Target, an ADP-ribose pyrophosphatase from the Patescibacteria group: MIEATSIYGNKIKIPKDKFQFRTSAYGIIRHEGKILLVNTRSSGKWFFPGGEVEIGESLEDAIKREALEETGIEIKVEKFLTFKESFFYYDPLDKAWQNYGFFYICKPKSFDLSEENQVEFDEAEKPKWVEFDKLRVEDFQPPANEIFQLLF

Starting design, an 82-residue helical minibinder: MSRRERREEREKREIKAIMRELRDEAFELLDDEEIRRTPEFREAFHAYDEAIKAYRRGGDLAELLEALRRIKSVGEDLLRRR

Predicted structure:
Amino acid sequence: MIEATSIYGNKIKIPKDKFQFRTSAYGIIRHEGKILLVNTRSSGKWFFPGGEVEIGESLEDAIKREALEETGIEIKVEKFLTFKESFFYYDPLDKAWQNYGFFYICKPKSFDLSEENQVEFDEAEKPKWVEFDKLRVEDFQPPANEIFQLLF
Amino acid sequence: MSRRERREEREKREIKAIMRELRDEAFELLDDEEIRRTPEFREAFHAYDEAIKAYRRGGDLAELLEALRRIKSVGEDLLRRR
Repeated sequence: MIEATSIYGNKIKIPKDKFQFRTSAYGIIRHEGKILLVNTRSSGKWFFPGGEVEIGESLEDAIKREALEETGIEIKVEKFLTFKESFFYYDPLDKAWQNYGFFYICKPKSFDLSEENQVEFDEAEKPKWVEFDKLRVEDFQPPANEIFQLLF
Repeated sequence: MSRRERREEREKREIKAIMRELRDEAFELLDDEEIRRTPEFREAFHAYDEAIKAYRRGGDLAELLEALRRIKSVGEDLLRRR
């Protein structure tokens, strides 16, 4: 039995053989004192644009695709920052993941936000350019709160 | 814009309108533990997840729209049983 966190924040124990590995990739996108964030629907907290890396897709291509889908912007992926491991349960699909999330420093190539390319009804919504100096660690959904601390 | 381009834009807007409606309904249903554990509901979510992945690989918008319609139909039926 492995302890996992649901999308609702509940701790739940899942049999080890139910887990699958998952890889996700995220972009940290800053411009003129602002940082591009998406709202986590289940918690109302901020996260970085990004999501699941699909088979046949590089980490950089996943970040570019997710940024365009979630926020409508084009980006350049510049530098690997760090990774985080999490054990996660996604209730709607009844899936347990041992997830490795990869975080990259990116630069925006466009700035006008749009939700028109969103085809998923998942966690990421309401993209926003947020003033960096107005943010607190507790404004972020874990593990993004730990990542945010690295940006000081 | 050509007539083809206008038709494609209209279809894209229709899918997005359905997605927004389904998001609101689906999150209400996801907050209900009994409903989100229902096999019919989970099957509809799984089919939609696969349809999104297929669409990203160049798949058919009709299949994505059909998967969205199924989530709505299953959700409405489950709510009616309440």

The target site includes an acidic loop from Glu115 to Asp122, which also holds the hydrophobic Val119 and Phe121. A second stretch runs from Tyr89 to Asp94, with Pro92 and Leu93 in a short helix. Around these lie Tyr8, Arg41, Glu52, Glu54, and a helix bearing Arg65 and Glu69.

Every structure here is modelled, and every effect on binding is a computed judgement of the interface, not a measurement. All mutations are in the binder, and each mutant is compared with the current lead. At first this is the starting design, which has no reliable modelled position on the target.

What happens to binding if we go with Arg23→Gln + Arg42→Tyr + His46→Leu + Asp49→Met?

Prediction: It gets weaker. These changes strip charge from helices 1 and 3, and the binder still finds no definite placement. No contacts are available to explain the decline, and the starting design stays.

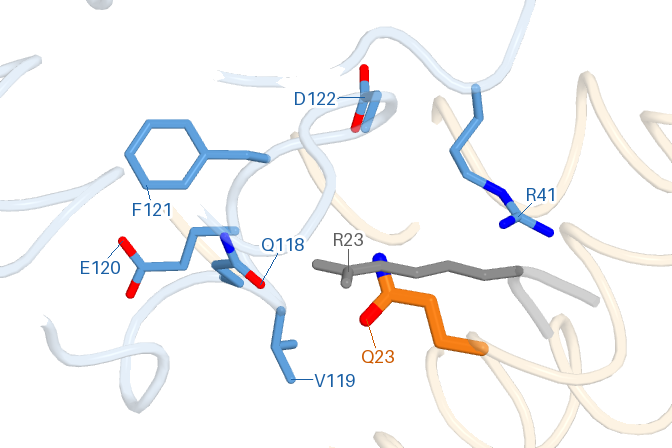
Arg23→Gln near target Arg41 and Gln118 to Asp122, with the old side chain gray, the new one orange and target residues blue. The close-ups each come from a single predicted structure, whose polar contacts are dashed; the discussion ignores those that don't recur across predictions.

With Lys16→Ala + Phe27→Trp + Arg36→Leu + Arg56→Gln, is binding tightened or loosened?

Prediction: Loosened, by the look of it. The binder loses positive charge, which may be unhelpful against an acidic site, but its placement remains too uncertain to blame any one mutation. We keep the starting design.

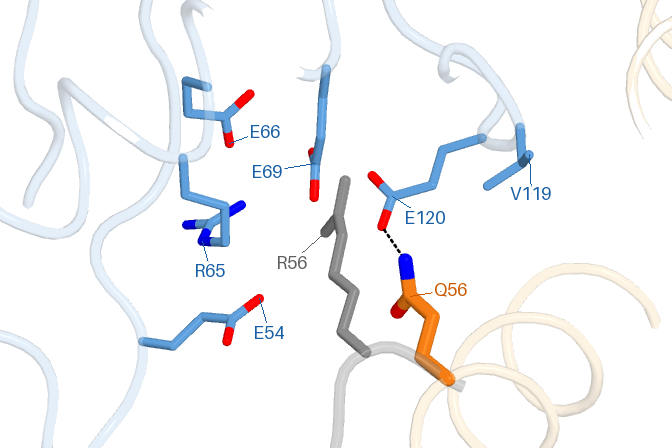
Arg56→Gln with target Glu54, Arg65, Glu69 and Glu120.

Tighter or looser binding after Leu30→Tyr?

Prediction: Looser. A larger, aromatic side chain on helix 1 does not settle the binder onto the target, so there is no structural explanation to offer. The mutation is dropped.

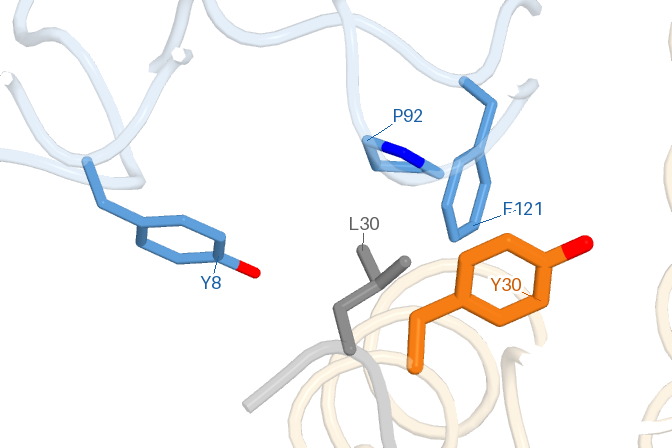
Leu30→Tyr with target Tyr8, Pro92 and Phe121.

What happens if we try Met19→Tyr + Asp49→Val + Ile52→Val + Arg56→Lys?

Prediction: Binding is roughly unchanged, although contacts now emerge. On helix 3, Val49 rests on target Leu93, Val52 and Lys56 lie against target Val119, and Lys56 forms a salt bridge with target Glu69. Tyr19, on helix 1, only grazes target Glu120. The starting design remains the current lead.

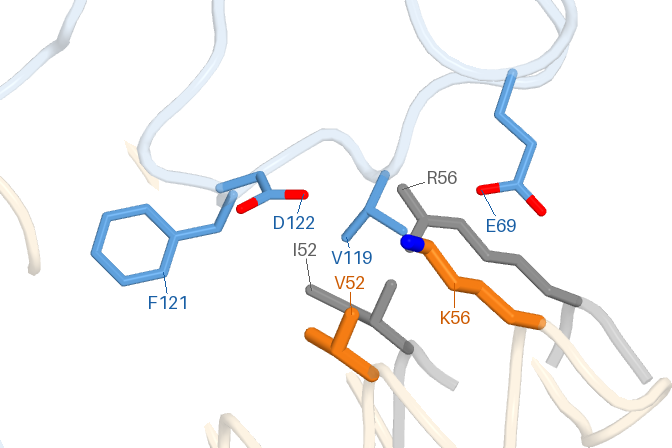
Arg56→Lys and Ile52→Val with target Glu69, Val119 and Phe121, the old binder superimposed on the new pose.

With Asp49→Lys alone, is binding tightened or loosened?

Prediction: Tightened, it seems. Where the aspartate had no dependable contacts, Lys49 lays its hydrocarbon stem on target Leu93 and pairs its charged tip with target Glu120 and Asp122. Lysine probably suits this helix 3 position because it serves both a greasy and an acidic neighbour. This mutant becomes the current lead.

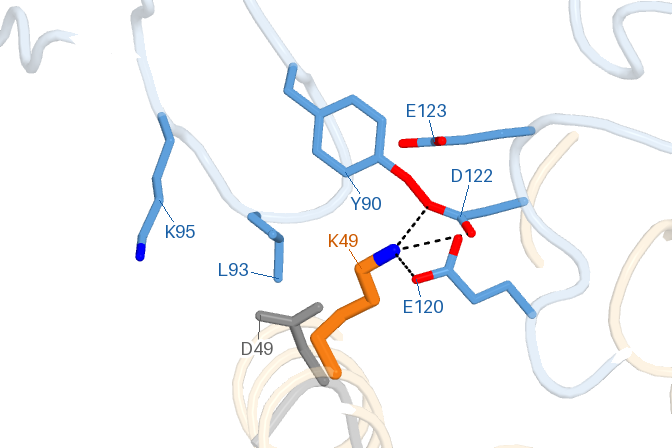
Asp49→Lys with target Tyr90, Leu93, Glu120 and Asp122.

Tighter or looser after Arg4→Glu + Ala26→Ile + Arg36→Val + Ile52→Val?

Prediction: Much tighter. On helix 2, Arg36 lay against target Tyr8, whereas Val36 sits on target Asp91 and Pro92. Tyr8 now meets binder Glu33 and hydrogen-bonds to the backbone of binder Leu30, while binder Met19 gains target Val119.

Ile26 touches target Phe121, as the alanine did. Val52 keeps target Glu120 but loses Val119, and position 4 makes no lasting contact either way. A snugger fit around helix 2 is plausible, but no single mutation can take the credit. All four are carried forward.

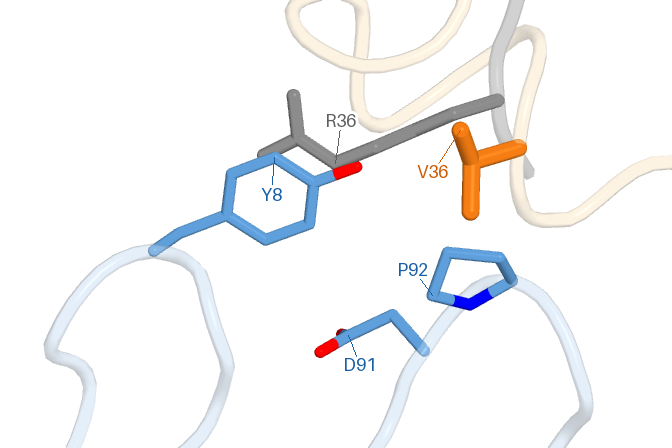
Arg36→Val with target Tyr8, Asp91 and Pro92.

What happens to binding with Arg42→Asp?

Prediction: It gets much weaker. From helix 3, Arg42 hydrogen-bonds to target Tyr89 and the backbone of Asp91, and forms a salt bridge with Asp94. The short, negative aspartate can do none of this and pairs with target Lys95 instead. The binder shifts, making some new contacts but losing its links to target Tyr8 and Arg41. Arg42 looks like an anchor, and it stays.

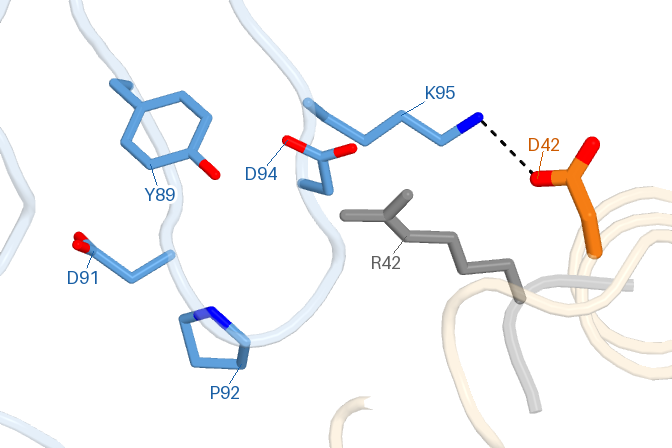
Arg42→Asp with target Tyr89, Asp91, Asp94 and Lys95.

With Lys12→Glu, is binding tightened or loosened?

Prediction: Tightened, by the look of it. Lys12, on helix 1, hydrogen-bonded to target Asn117, while Glu12 has no consistent partner. Binder Val52 regains target Val119, which may reflect a small resettling, but the contacts do not really explain the gain. Glu12 joins the current lead.

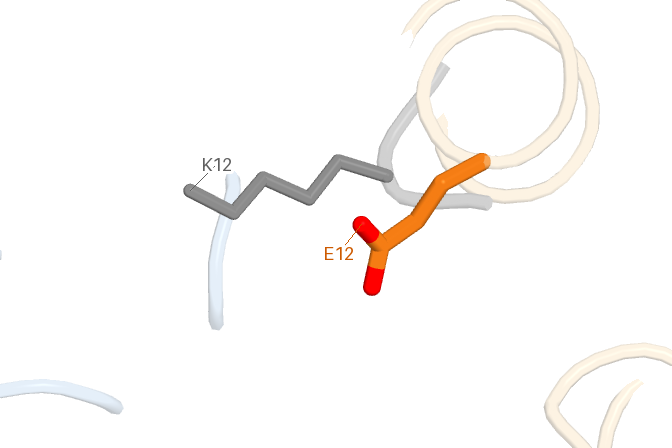
Lys12→Glu, with the old binder superimposed on the new pose and no target residue near enough to show.

Tighter or looser after Glu28→Lys?

Prediction: Neither, really. Glu28 on helix 1 only brushes target Arg41, and the lysine makes no lasting contact. Charge seems to matter little this far out on the rim, and the current lead stands.

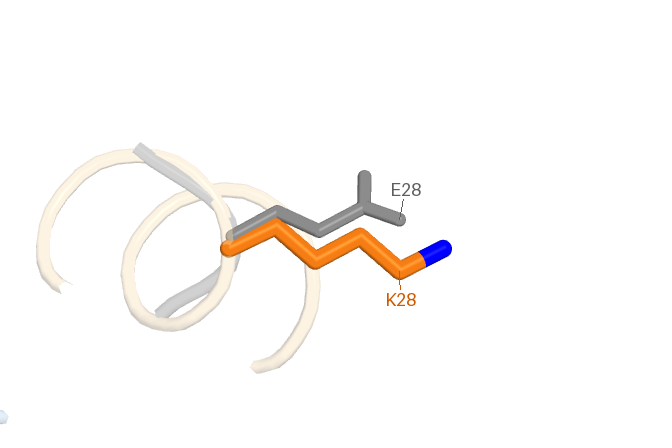
Glu28→Lys, with no target residue near enough to show.

What happens if we go with Arg23→Tyr?

Prediction: Binding gets weaker. Arg23, on helix 1, lies on target Phe121 while forming a salt bridge with Glu115 and a hydrogen bond with Gln118. Tyrosine keeps only the packing. Binder Arg20 takes over Glu115, but nearby packing by binder Met19 and Phe27 is partly lost. The position seems to need arginine's polar tip as well as its bulk, so we keep it.

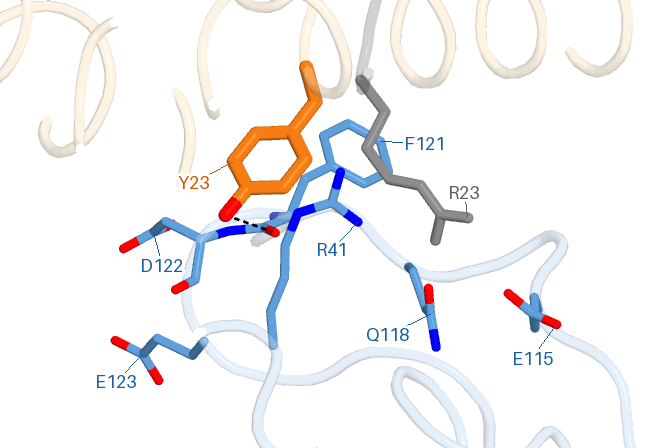
Arg23→Tyr with target Glu115, Gln118 and Phe121.

With Arg20→Gln, is binding tightened or loosened?

Prediction: Seemingly neither. Arg20, on helix 1, rests on target Glu116 and hydrogen-bonds to its backbone, while glutamine bonds to the backbone of Glu115 instead. A neutral donor apparently serves about as well here. The current lead is unchanged.

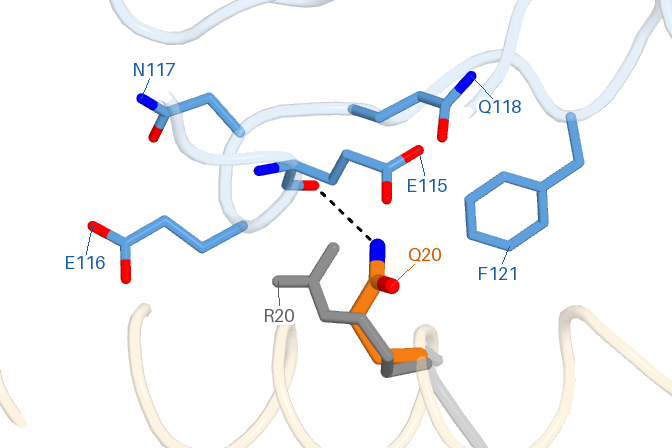
Arg20→Gln with target Glu115, Glu116 and Asn117.

Tighter or looser after Leu61→Ile?

Prediction: Neither, really. Leu61 on helix 4 hardly reaches target Val119, and isoleucine lets that faint contact go. There was probably little to lose, and leucine stays.

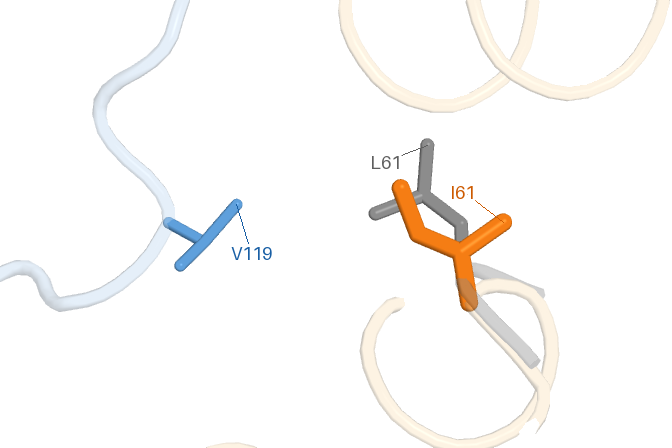
Leu61→Ile with target Val119.

What happens to binding with Phe45→Ser + His46→Asp + Tyr48→Phe + Lys49→Tyr?

Prediction: It gets much weaker. All four sit on helix 3. Phe45 covered target Tyr90, Pro92 and Leu93, but serine reaches only Pro92, and Asp46 all but loses the histidine's contact with Leu93. Phe48 still packs against the target but lacks the hydroxyl that bonded to the backbone of Val119 and Phe121.

Tyr49 keeps target Leu93 and hydrogen-bonds to target Glu52, but gives up the salt bridges to Glu120 and Asp122. Any of these losses could contribute, and the whole set is discarded.

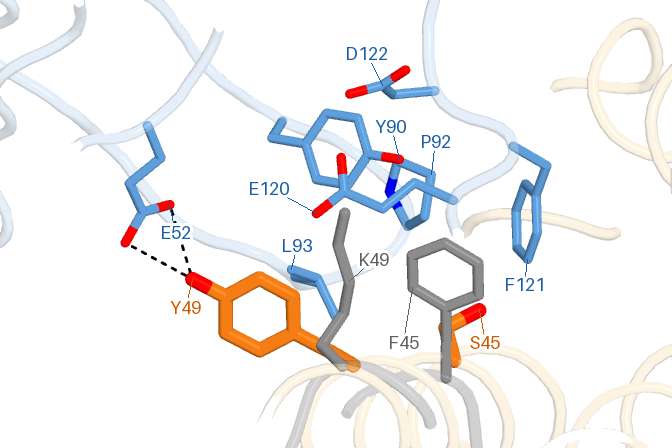
Lys49→Tyr and Phe45→Ser with target Glu52, Tyr90, Pro92, Leu93, Glu120 and Asp122.

With Phe27→Met, is binding tightened or loosened?

Prediction: Seemingly neither. Phe27, on helix 1, lies against target Arg41, Phe121 and Asp122. Methionine keeps Arg41 and Phe121, and binder Phe45 picks up Asp122. Hydrophobic bulk appears sufficient without a ring, but with no clear gain, Phe27 remains.

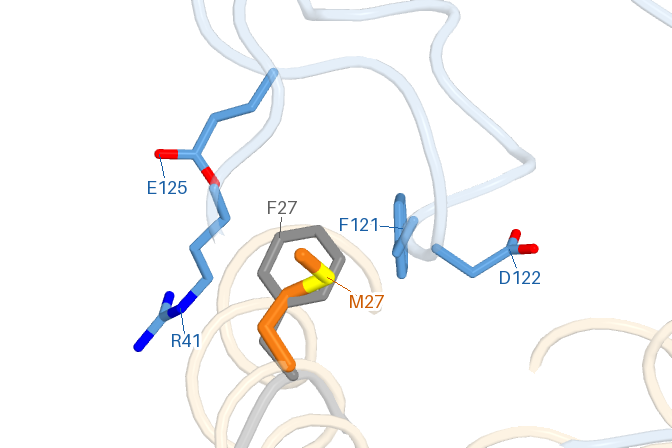
Phe27→Met with target Arg41, Phe121 and Asp122.

Tighter or looser after Leu30→Gln?

Prediction: Looser. The backbone hydrogen bond to target Tyr8 survives, but glutamine loses leucine's packing on target Pro92. Tyrosine also fared worse here, albeit in the starting design, so the position may prefer a moderate-sized, purely nonpolar side chain. We keep Leu30.

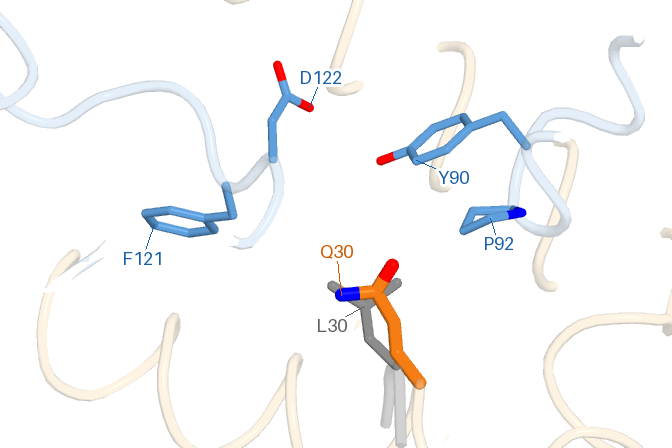
Leu30→Gln with target Tyr90, Pro92 and Phe121.

What happens if we try Lys49→Ile?

Prediction: Binding gets weaker. Isoleucine still touches target Leu93 but loses Tyr90 and the salt bridges with Glu120 and Asp122, and helix 1 trades some of its contacts for others. This single change suggests that hydrophobic packing is not enough at position 49, where reach and positive charge also count. Lys49 stays.

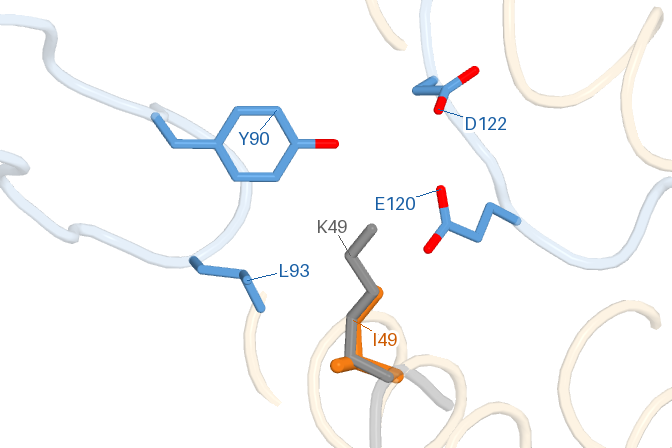
Lys49→Ile with target Tyr90, Leu93, Glu120 and Asp122.

With Glu33→Asn, is binding tightened or loosened?

Prediction: Seemingly neither. Glu33, on helix 2, rests on target Tyr8 but sits near the like-charged target Asp91. Asparagine removes that repulsion and adds a hydrogen bond to Tyr8, and binder Lys53 pairs with target Glu52. However, binder Leu30 loses its bond to Tyr8 and Val36 loses Asp91. Gains and losses may cancel, and the current lead holds.

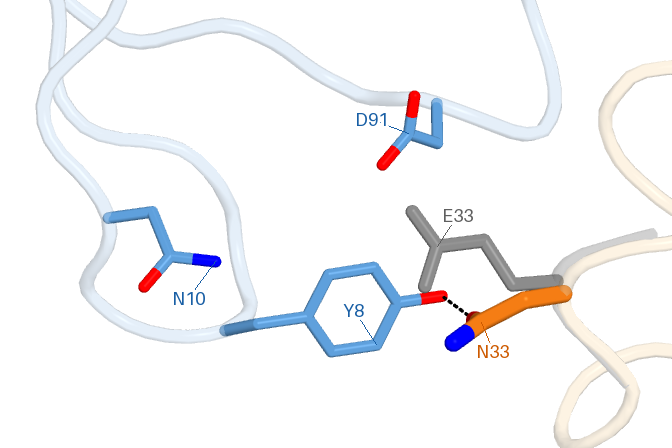
Glu33→Asn with target Tyr8, Asn10 and Asp91.

Tighter or looser after Leu64→Trp?

Prediction: Looser. Both side chains reach target Val119 from helix 4. With tryptophan, helix 3 gains some packing, but binder Lys16, Met19 and Arg20 lose contacts with target Asn117, Val119 and Glu116, respectively. The large ring may crowd helix 1 away from the loop, so leucine is kept.

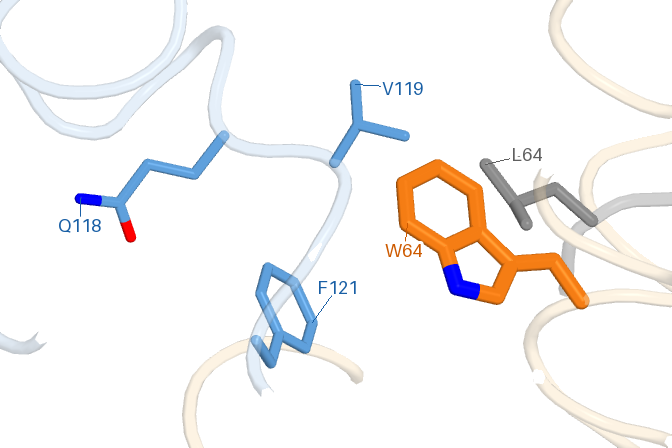
Leu64→Trp with target Gln118, Val119 and Phe121.

What happens to binding if we go with Arg56→Lys on its own?

Prediction: It gets weaker. Arg56, on helix 3, forms salt bridges with target Glu54, Glu69 and Glu120, and packs against target Arg65 despite their like charge. Lysine remains near that charge but loses the packing and Glu54, and some helix 1 contacts also go. Arginine's broad, flat tip probably spans this cluster better, so it stays.

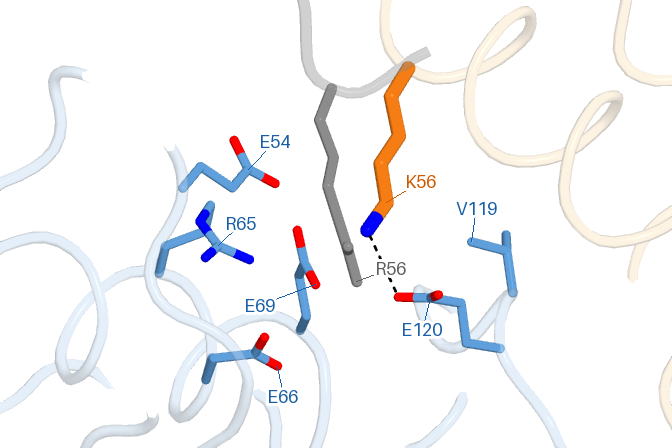
Arg56→Lys with target Glu54, Arg65, Glu69 and Glu120.

The best design overall carries Arg4→Glu + Lys12→Glu + Ala26→Ile + Arg36→Val + Asp49→Lys + Ile52→Val. It has a confidently modelled interface and is predicted to bind far better than the start.

Final design: MSREERREEREEREIKAIMRELRDEIFELLDDEEIVRTPEFREAFHAYKEAVKAYRRGGDLAELLEALRRIKSVGEDLLRRR

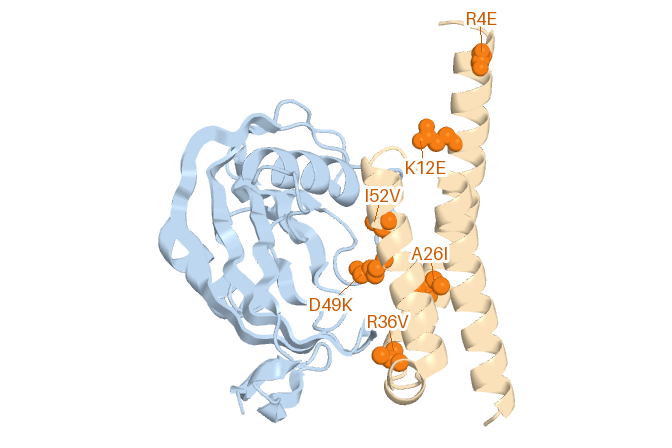
The final complex, with the target pale blue, the binder pale orange and side chains that differ from the start as orange spheres.

For this target, the predictions favor long, positive side chains that meet particular acidic groups. On the binder, these are Arg42 for target Asp94, Lys49 for target Glu120 and Asp122, Arg23 for target Glu115, and Arg56 for target Glu54, Glu69 and Glu120. Positive charge is not favored everywhere, since glutamate does better than lysine at binder position 12.

They also favor nonpolar cover for the target's exposed hydrophobic residues. Binder Leu30, Val36 and Phe45 surround target Pro92, while binder Met19, Phe27, Val52 and Leu64 cover target Val119 and Phe121, and binder Tyr48 bonds to that loop's backbone. Of these, Val36, Phe45, Tyr48 and Val52 were changed only in groups, so their individual worth is less certain.

Binder positions 20, 27, 28, 33 and 61 tolerate the substitutions tried. The predictions argue against an acid at 42, uncharged replacements at 23 or 49, lysine in place of Arg56, glutamine or tyrosine at 30, and a bulky ring at 64.